# Mutations in a nanobody against a pterin-binding domain-containing protein

The target was a pterin-binding domain-containing protein from Nitrospinota.

Target sequence: MKAGAKIINDITGFQKFPEMADVISMFGAGVVLMHMQGSPVNMQKNPSYKNVVQEVKEFLEKSINISKGAGILSDQIAIDPGIGFGKNQKHNLEILNKLEMFIELGKPILIGVSRKSLLETY

Starting nanobody (VHH), numbered sequentially along the chain: EVQLVESGGGLVEAGGSLRLSCVASGLTVGNHIMAWFRQVPGQEREFVSHIRPSDGRGYYADSVKGRFTISRDNAKNAMYLQMNELKPDDTAVYYCAAIRLIIGPDYILLYAAFWGQGTQVTVSS

This is the structural model for those sequences.
């Protein structure tokens, strides 16, 4: 992802609105694909996972495939596991403790967190 | 300046073995997530393996699990990929990479910031 590029963040990783990927491909923007369980109105009501890291990885892989199918170039894509989006504190901490597992997706990993929150986790 | 230099590629028959080496300067292998990726011409790079710095544990793509072993030698500042039971589908350019972690005030960024030149592995039938 290049500095100064226009960046579009889709919190569903295009899975709710896959046609947005076509628009982004047409304009050549940078994109951050994020994971969320549920929707903004209900995502924090009893979030549940069998293996949060694996499930987030699988979601992001699908989002990457949607993006590539729309012609978004690999160099335009970053991924975000979505700390706090459909996740409780235990889920968030497990993701942070295992961030390196997302390297397998081959994209830069970007997470919006405060530095204070990060230091408390490490 | 960080430099990663791969070696050990070559031509080998199916079922054979090769050992790839990645020697680093400008960073300490034992303090970084180190990884192997591979690329077939016309395709995107794909993940092969990474080694966790804290305990040296290796992680593998499903396509190579059980056949490939990642390791390191901190005294030589080197990482290795032992490739056994090679298949024609393993033919690719193999790249050593070092992962950079940046912790900003409002974000974390983790990405493969440093790459070697690549070493060709060709597996004939």
């Amino acid at each position: 992802m290049k500095a100064g590029a226009k960046i579009i963040n889709d919190i569903t990783g295009f899975q709710k609105f896959p046609e947005m990927a076509d628009v982004i491909s047409m304009f050549g923007a940078g994109v951050v694909l994020m994971h969320m369980q549920g929707s903004p109105v209900n995502m924090q009501k009893n979030p549940s996972y069998k293996n949060v890291v694996q499930e987030v990885k699988e979601f992001l892989e699908k989002s990457i495939n949607i993006s590539k199918g729309a012609g978004i170039l690999s160099d335009q894509i970053a991924i975000d596991p979505g700390i706090g989006f459909g996740k409780n504190q235990k889920h968030n901490l497990e993701i942070l403790n295992k961030l390196e597992m997302f390297i397998e997706l081959g994209k830069p990993i970007l997470i919006g967190v405060s530095r204070k929150s990060l230091l408390e986790t490490y | 300046e960080v430099q990663l230099v791969e070696s050990g590629g070559g031509l080998v028959e199916a079922g054979g073995s090769l050992r790839l080496s990645c020697v680093a300067s400008g960073l300490t292998v034992g303090n970084h997530i180190m990884a192997w990726f591979r690329q077939v011409p016309g395709q995107e790079r794909e993940f092969v393996s990474h080694i966790r710095p804290s305990d040296g544990r290796g992680y593998y793509a499903d396509s190579v699990k059980g056949r490939f072993t990642i390791s390191r030698d901190n005294a030589k500042n080197a990482m290795y990929l032992q490739m056994n039971e090679l298949k024609p589908d393993d033919t690719a350019v193999y790249y050593c990479a070092a992962i950079r972690l940046i912790i900003g005030p409002d974000y974390i960024l983790l990405y493969a910031a440093f790459w070697g030149q690549g070493t060709q592995v060709t597996v004939s039938s």

All structures and outcomes below were predicted by a model rather than measured, and real binding may differ.

## Y107->P

Y107->P, in the binder's CDR3, greatly decreased predicted affinity. The tyrosine had rested against target L110 while its backbone hydrogen-bonded to that of target V113. With proline, the binder could not be placed reliably. Proline lacks an amide hydrogen and restricts the backbone, so it may have disrupted this pairing as well as removing the aromatic contact. The starting design remained the running best.

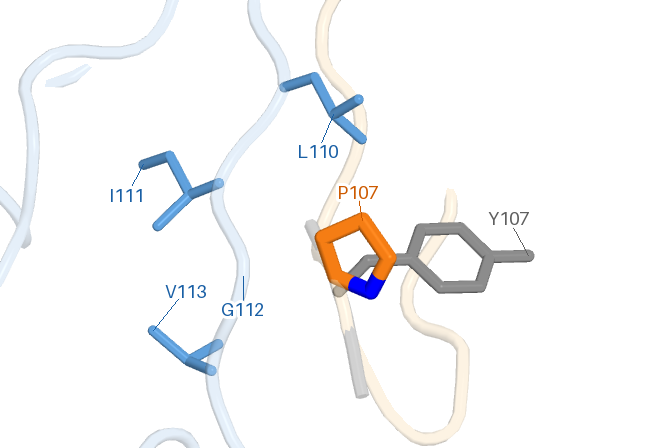
Y107->P overlaid on the earlier pose, with the old side chain in gray, the new one in orange and target L110 to V113 in blue. The close-ups each come from a single predicted structure, whose polar contacts are dashed; the description keeps to bonds found in a majority of the models.

## R52->T/L109->P

The candidate carrying R52->T/L109->P was predicted to bind far more weakly and was discarded. Binder R52, in CDR2, had formed a salt bridge with target E100, while binder L109, in CDR3, only grazed target P108 and I109. No dependable binding mode emerged after the change. Proline may have distorted the backbone pairing on either side of binder position 109, although the two mutations were not separated.

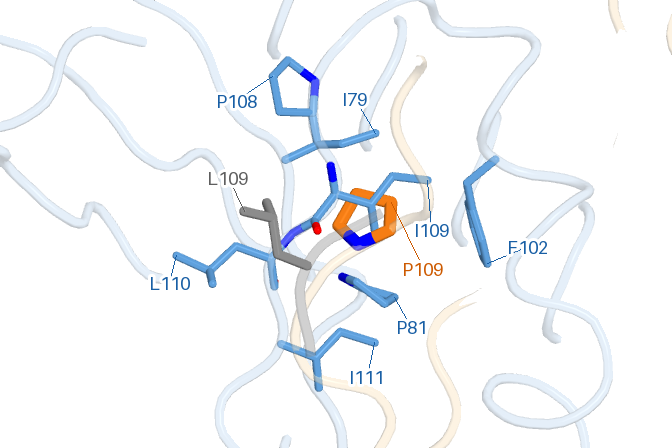
L109->P overlaid on the earlier pose, near target F102 and P108 to I111.

## L109->M

Predicted binding was essentially unchanged by L109->M. Where leucine had only skimmed the target, the longer, flexible methionine reached target V23 and L110. These hydrophobic contacts brought no evident advantage, and leucine was retained.

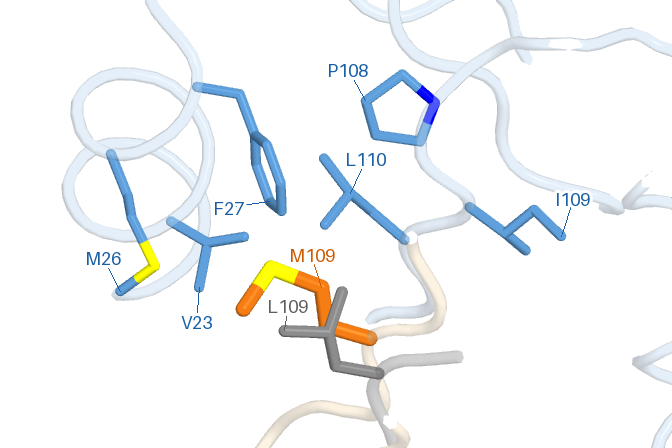
L109->M beside target V23, F27, P108 and L110.

## I103->Y/P105->E

The CDR3 pair I103->Y/P105->E was computed to be about neutral and was not kept. Binder I103 had touched target L118 and hydrogen-bonded through its backbone to target R115, which the tyrosine merely brushed. Glutamate at binder position 105 preserved proline's main-chain bond with target R115, and binder H50 gained contact with target E104. Either the changes offset each other or these side chains mattered little.

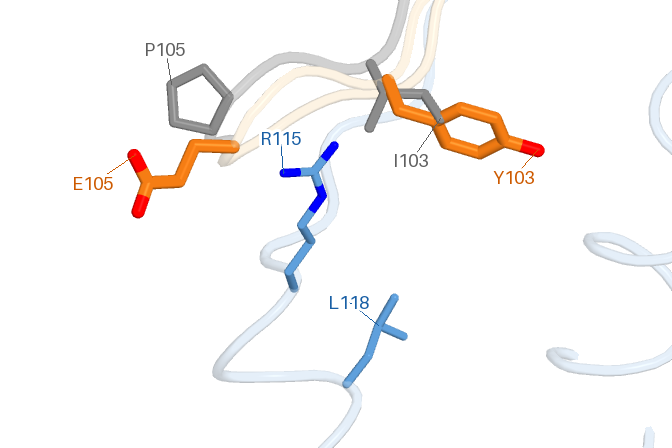
I103->Y/P105->E with target R115 and L118.

## R52->S

Predicted affinity increased with R52->S. The binder's salt bridge to target E100 gave way to a hydrogen bond from serine to the same glutamate. A small hydroxyl side chain may have fitted beside the carboxylate more easily than a long arginine, though the contacts alone did not explain the gain. This candidate became the running best.

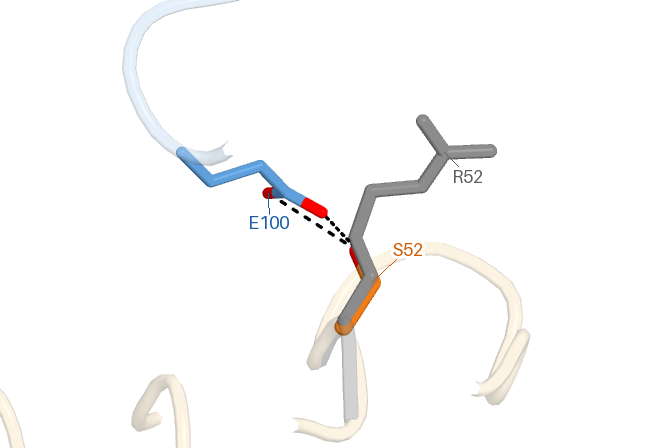
R52->S beside target E100, with the old binder overlaid on the new pose.

## L110->N

The predicted effect of L110->N, in CDR3, was strongly negative. The binder's leucine had nestled among target L99, I103 and I109 and paired with the backbone of target I109. The asparagine candidate had no reliable placement and was rejected. A polar amide was probably a poor match for this hydrophobic patch, where it would shed water with few hydrogen-bonding partners in return.

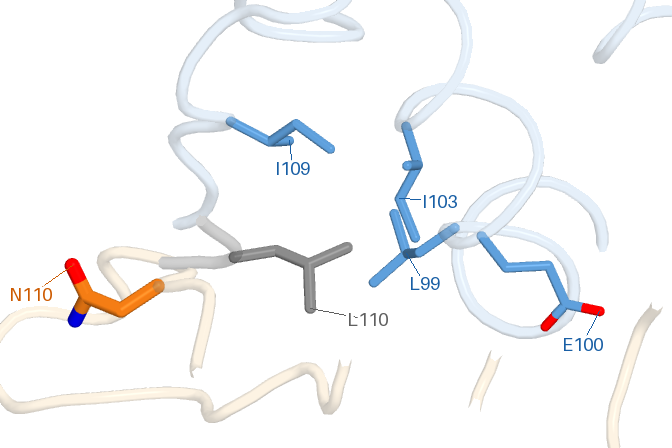
L110->N among target L99, E100, I103 and I109.

## S54->K/I99->F

Together, S54->K/I99->F improved predicted binding. In CDR2, S54 had made no persistent contact, whereas the longer lysine donated a hydrogen bond to the backbone of target N97. In CDR3, phenylalanine lay against target I103, as isoleucine had. The new bond, the broader nonpolar surface or both could have been responsible. Both mutations joined S52 in the running best.

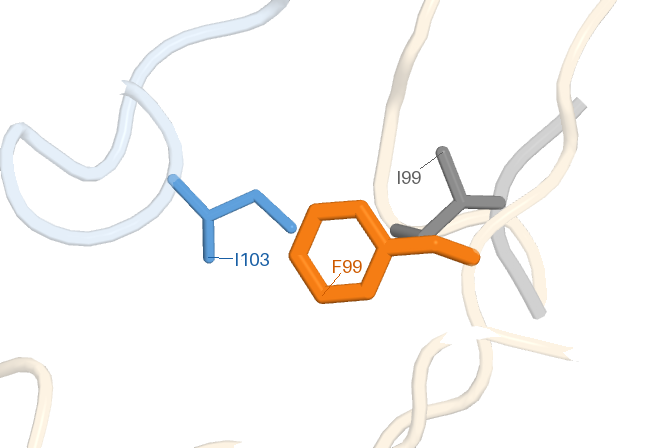
I99->F against target I103.

## F99->W/Y111->I

F99->W/Y111->I was computed to be highly unfavorable and was dropped. Tryptophan still met target I103, but binder position 111 left target F27 and P108 for target L99 and I109, pairing with the latter's backbone. The binder shifted, and its L109 replaced its I108 as the backbone partner of target I111. Binder F47 and H50 lost their packing against target I103 and E100, respectively, while binder F37 reached target G106. This suggested that CDR3 had slipped by one residue, whether through the added bulk of tryptophan or the loss of the tyrosine ring.

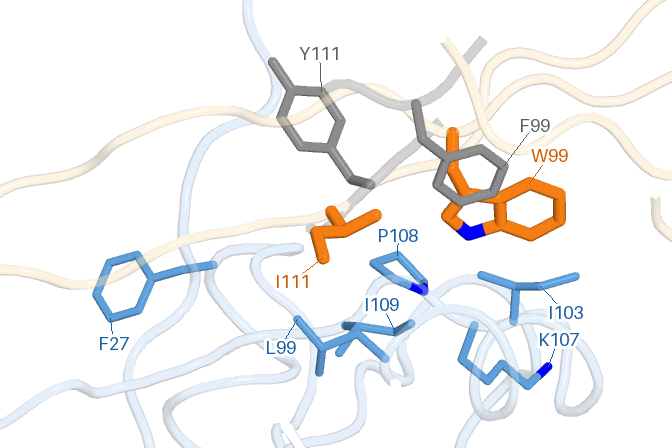
F99->W/Y111->I with target F27, L99, I103, P108 and I109.

## Y59->F/L110->A

Predicted affinity fell sharply with Y59->F/L110->A, and neither mutation was retained. In CDR2, phenylalanine maintained tyrosine's contact with target M101. Alanine, however, lost leucine's hydrophobic packing and backbone bond, scarcely reaching target I109 and L110. The pose moved again, with binder L109 pairing with target I111 and binder Y111 meeting target L99. Truncation of the leucine seemed the likelier cause, although it was not tested alone.

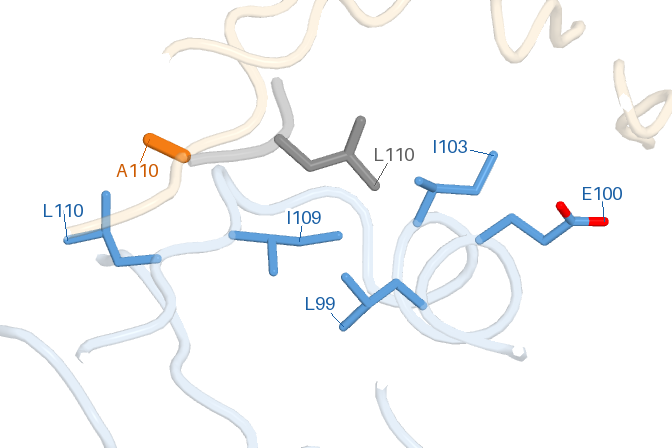
L110->A near target L99, I103, I109 and L110.

## D106->N

D106->N left predicted affinity about the same. This CDR3 position kept its backbone bond with target V113, and the neutral amide added a contact with target F17 and a hydrogen bond to target E19. The extra interactions yielded no clear benefit, so the running best kept aspartate.

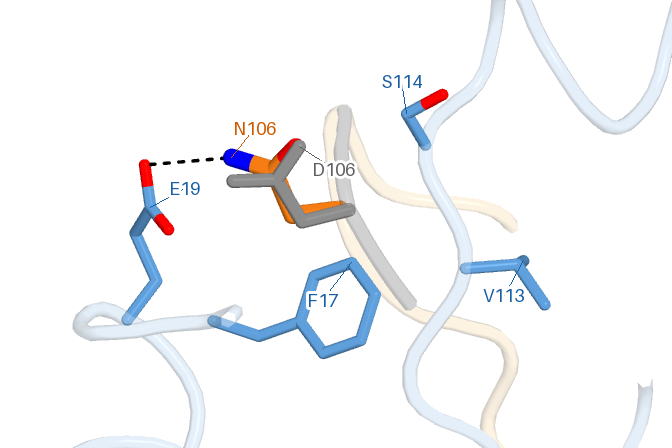
D106->N with target F17, E19, V113 and S114.

## Y107->L/I108->P

With Y107->L/I108->P, predicted binding was greatly reduced. In the running best, Y107 lay against target E19 and M20 and paired with target V113, while binder I108 paired with target I111. The new leucine made no lasting contact, and proline sat only loosely by target L110 to G112. As the binder shifted, its L110 also lost its hold on target L99 and I103 and its backbone bond. Proline's inability to donate a hydrogen bond offered one explanation, and loss of the aromatic ring another. The pair was rejected.

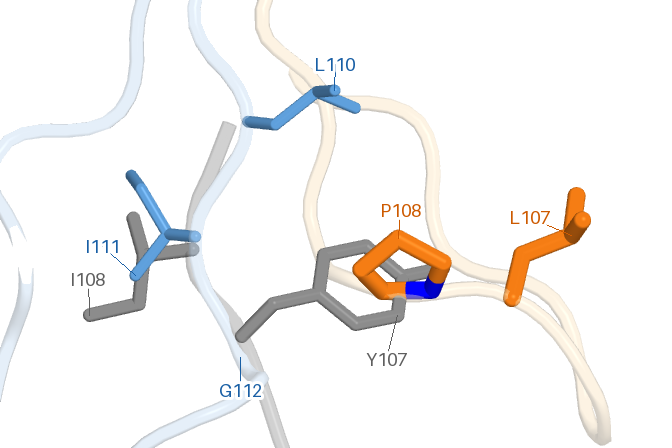
Y107->L/I108->P near target L110, I111 and G112, with the old binder overlaid on the new pose.

## D106->G

The predicted effect of D106->G was roughly neutral, and it was not carried forward. Glycine preserved the backbone bond to target V113 without any side chain. Together with the asparagine result, this suggested that binder position 106 contributed mainly through its main chain.

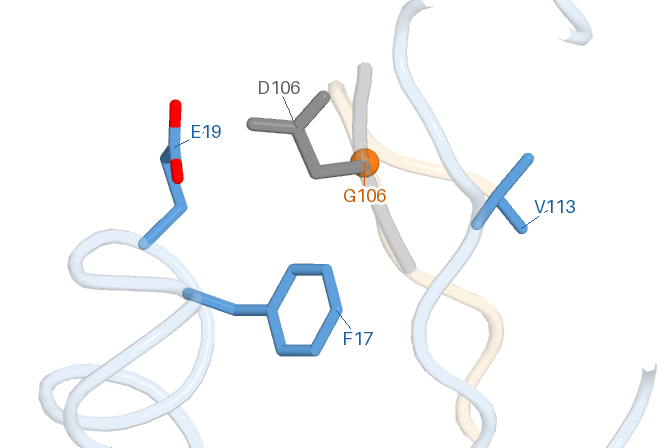
D106->G beside target F17, E19 and V113.

## L110->T

The L110->T candidate was predicted to bind more weakly and was set aside. Threonine hydrogen-bonded to the backbone of target I109 but lost leucine's nonpolar contacts. In the altered pose, binder H50 engaged target E104, and binder I108 no longer paired with target I111. As with asparagine, a polar side chain appeared unable to replace leucine on this patch.

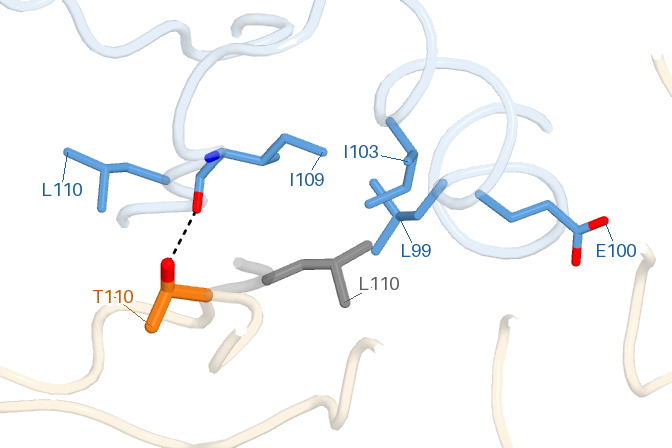
L110->T among target L99, I103, I109 and L110.

## I33->L

In CDR1, I33->L made no appreciable difference to predicted binding. Isoleucine touched target E100, and leucine touched both that residue and target I103. The site seemed to accept either of these similarly sized side chains, and isoleucine stayed.

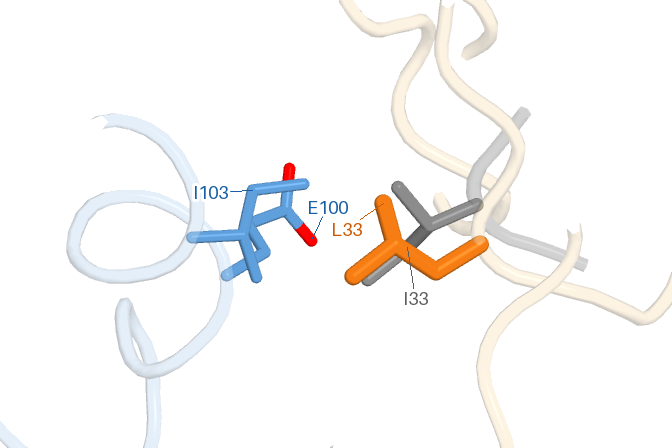
I33->L next to target E100 and I103.

## S52->T/L110->V

A large decrease in predicted affinity followed S52->T/L110->V, leaving the running best as it was. Threonine touched target E100 without serine's hydrogen bond. Valine kept both the contact and the backbone bond with target I109 but no longer reached target L99 or I103. Binder H50 also lost target E100, and binder F47 lost target I103. Valine may have been too short despite being hydrophobic, but the lost bonds to target E100 could equally have contributed.

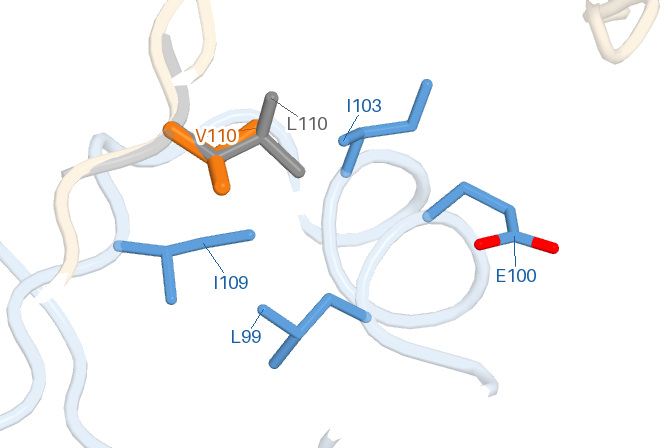
L110->V with target L99, E100, I103 and I109.

## L109->F

L109->F was predicted to bind about as tightly as the running best and was not adopted. The binder's leucine by now contacted target V23 and L110, and phenylalanine extended this to target F27, P108 and I109. As with methionine, wider hydrophobic contact here brought no clear gain.

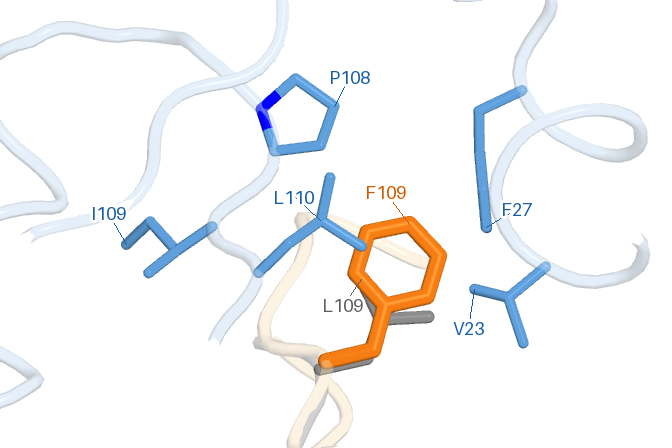
L109->F among target V23, F27, P108, I109 and L110.

## R52->S/S54->K/I99->F

The best design overall carried R52->S/S54->K/I99->F and was predicted to bind far more tightly than the starting nanobody, with a confidently modelled interface.

Final sequence: EVQLVESGGGLVEAGGSLRLSCVASGLTVGNHIMAWFRQVPGQEREFVSHISPKDGRGYYADSVKGRFTISRDNAKNAMYLQMNELKPDDTAVYYCAAFRLIIGPDYILLYAAFWGQGTQVTVSS

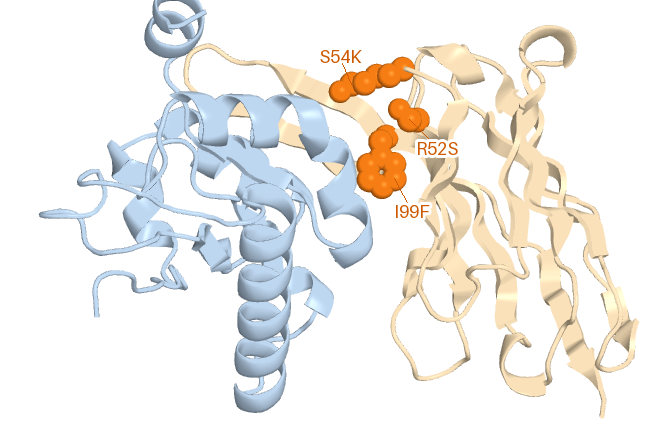
The final complex, with the target in pale blue, the binder in pale orange and the side chains from R52->S/S54->K/I99->F as orange spheres.

The predictions favored a CDR3 that ran along the target's strand, with binder positions 105 to 108 and 110 pairing with the backbone of target R115, V113, I111 and I109. The clearest side-chain preference was for leucine at binder position 110, apparently long and nonpolar enough to span target L99, I103 and I109. Binder Y107 and Y111 were also best kept, although their rings were never tested apart from a proline or a second mutation.

Beside the strand, the predictions favored a small hydrogen-bonding serine at binder position 52, facing target E100 together with binder H50. Lysine at 54 and phenylalanine at 99 were favored as a pair. Binder E44 formed salt bridges with target K68 and K107, and binder F47 lay against target I103 and E104, but neither framework residue was varied.

Binder positions 33, 103, 105, 106 and 109 tolerated some substitution without predicted gain, even when contacts were added. The changes to avoid were those seen in the unfavorable candidates: proline at binder positions 107 to 109, a shorter or polar residue at 110, and combinations that moved CDR3 out of register with the target's strand.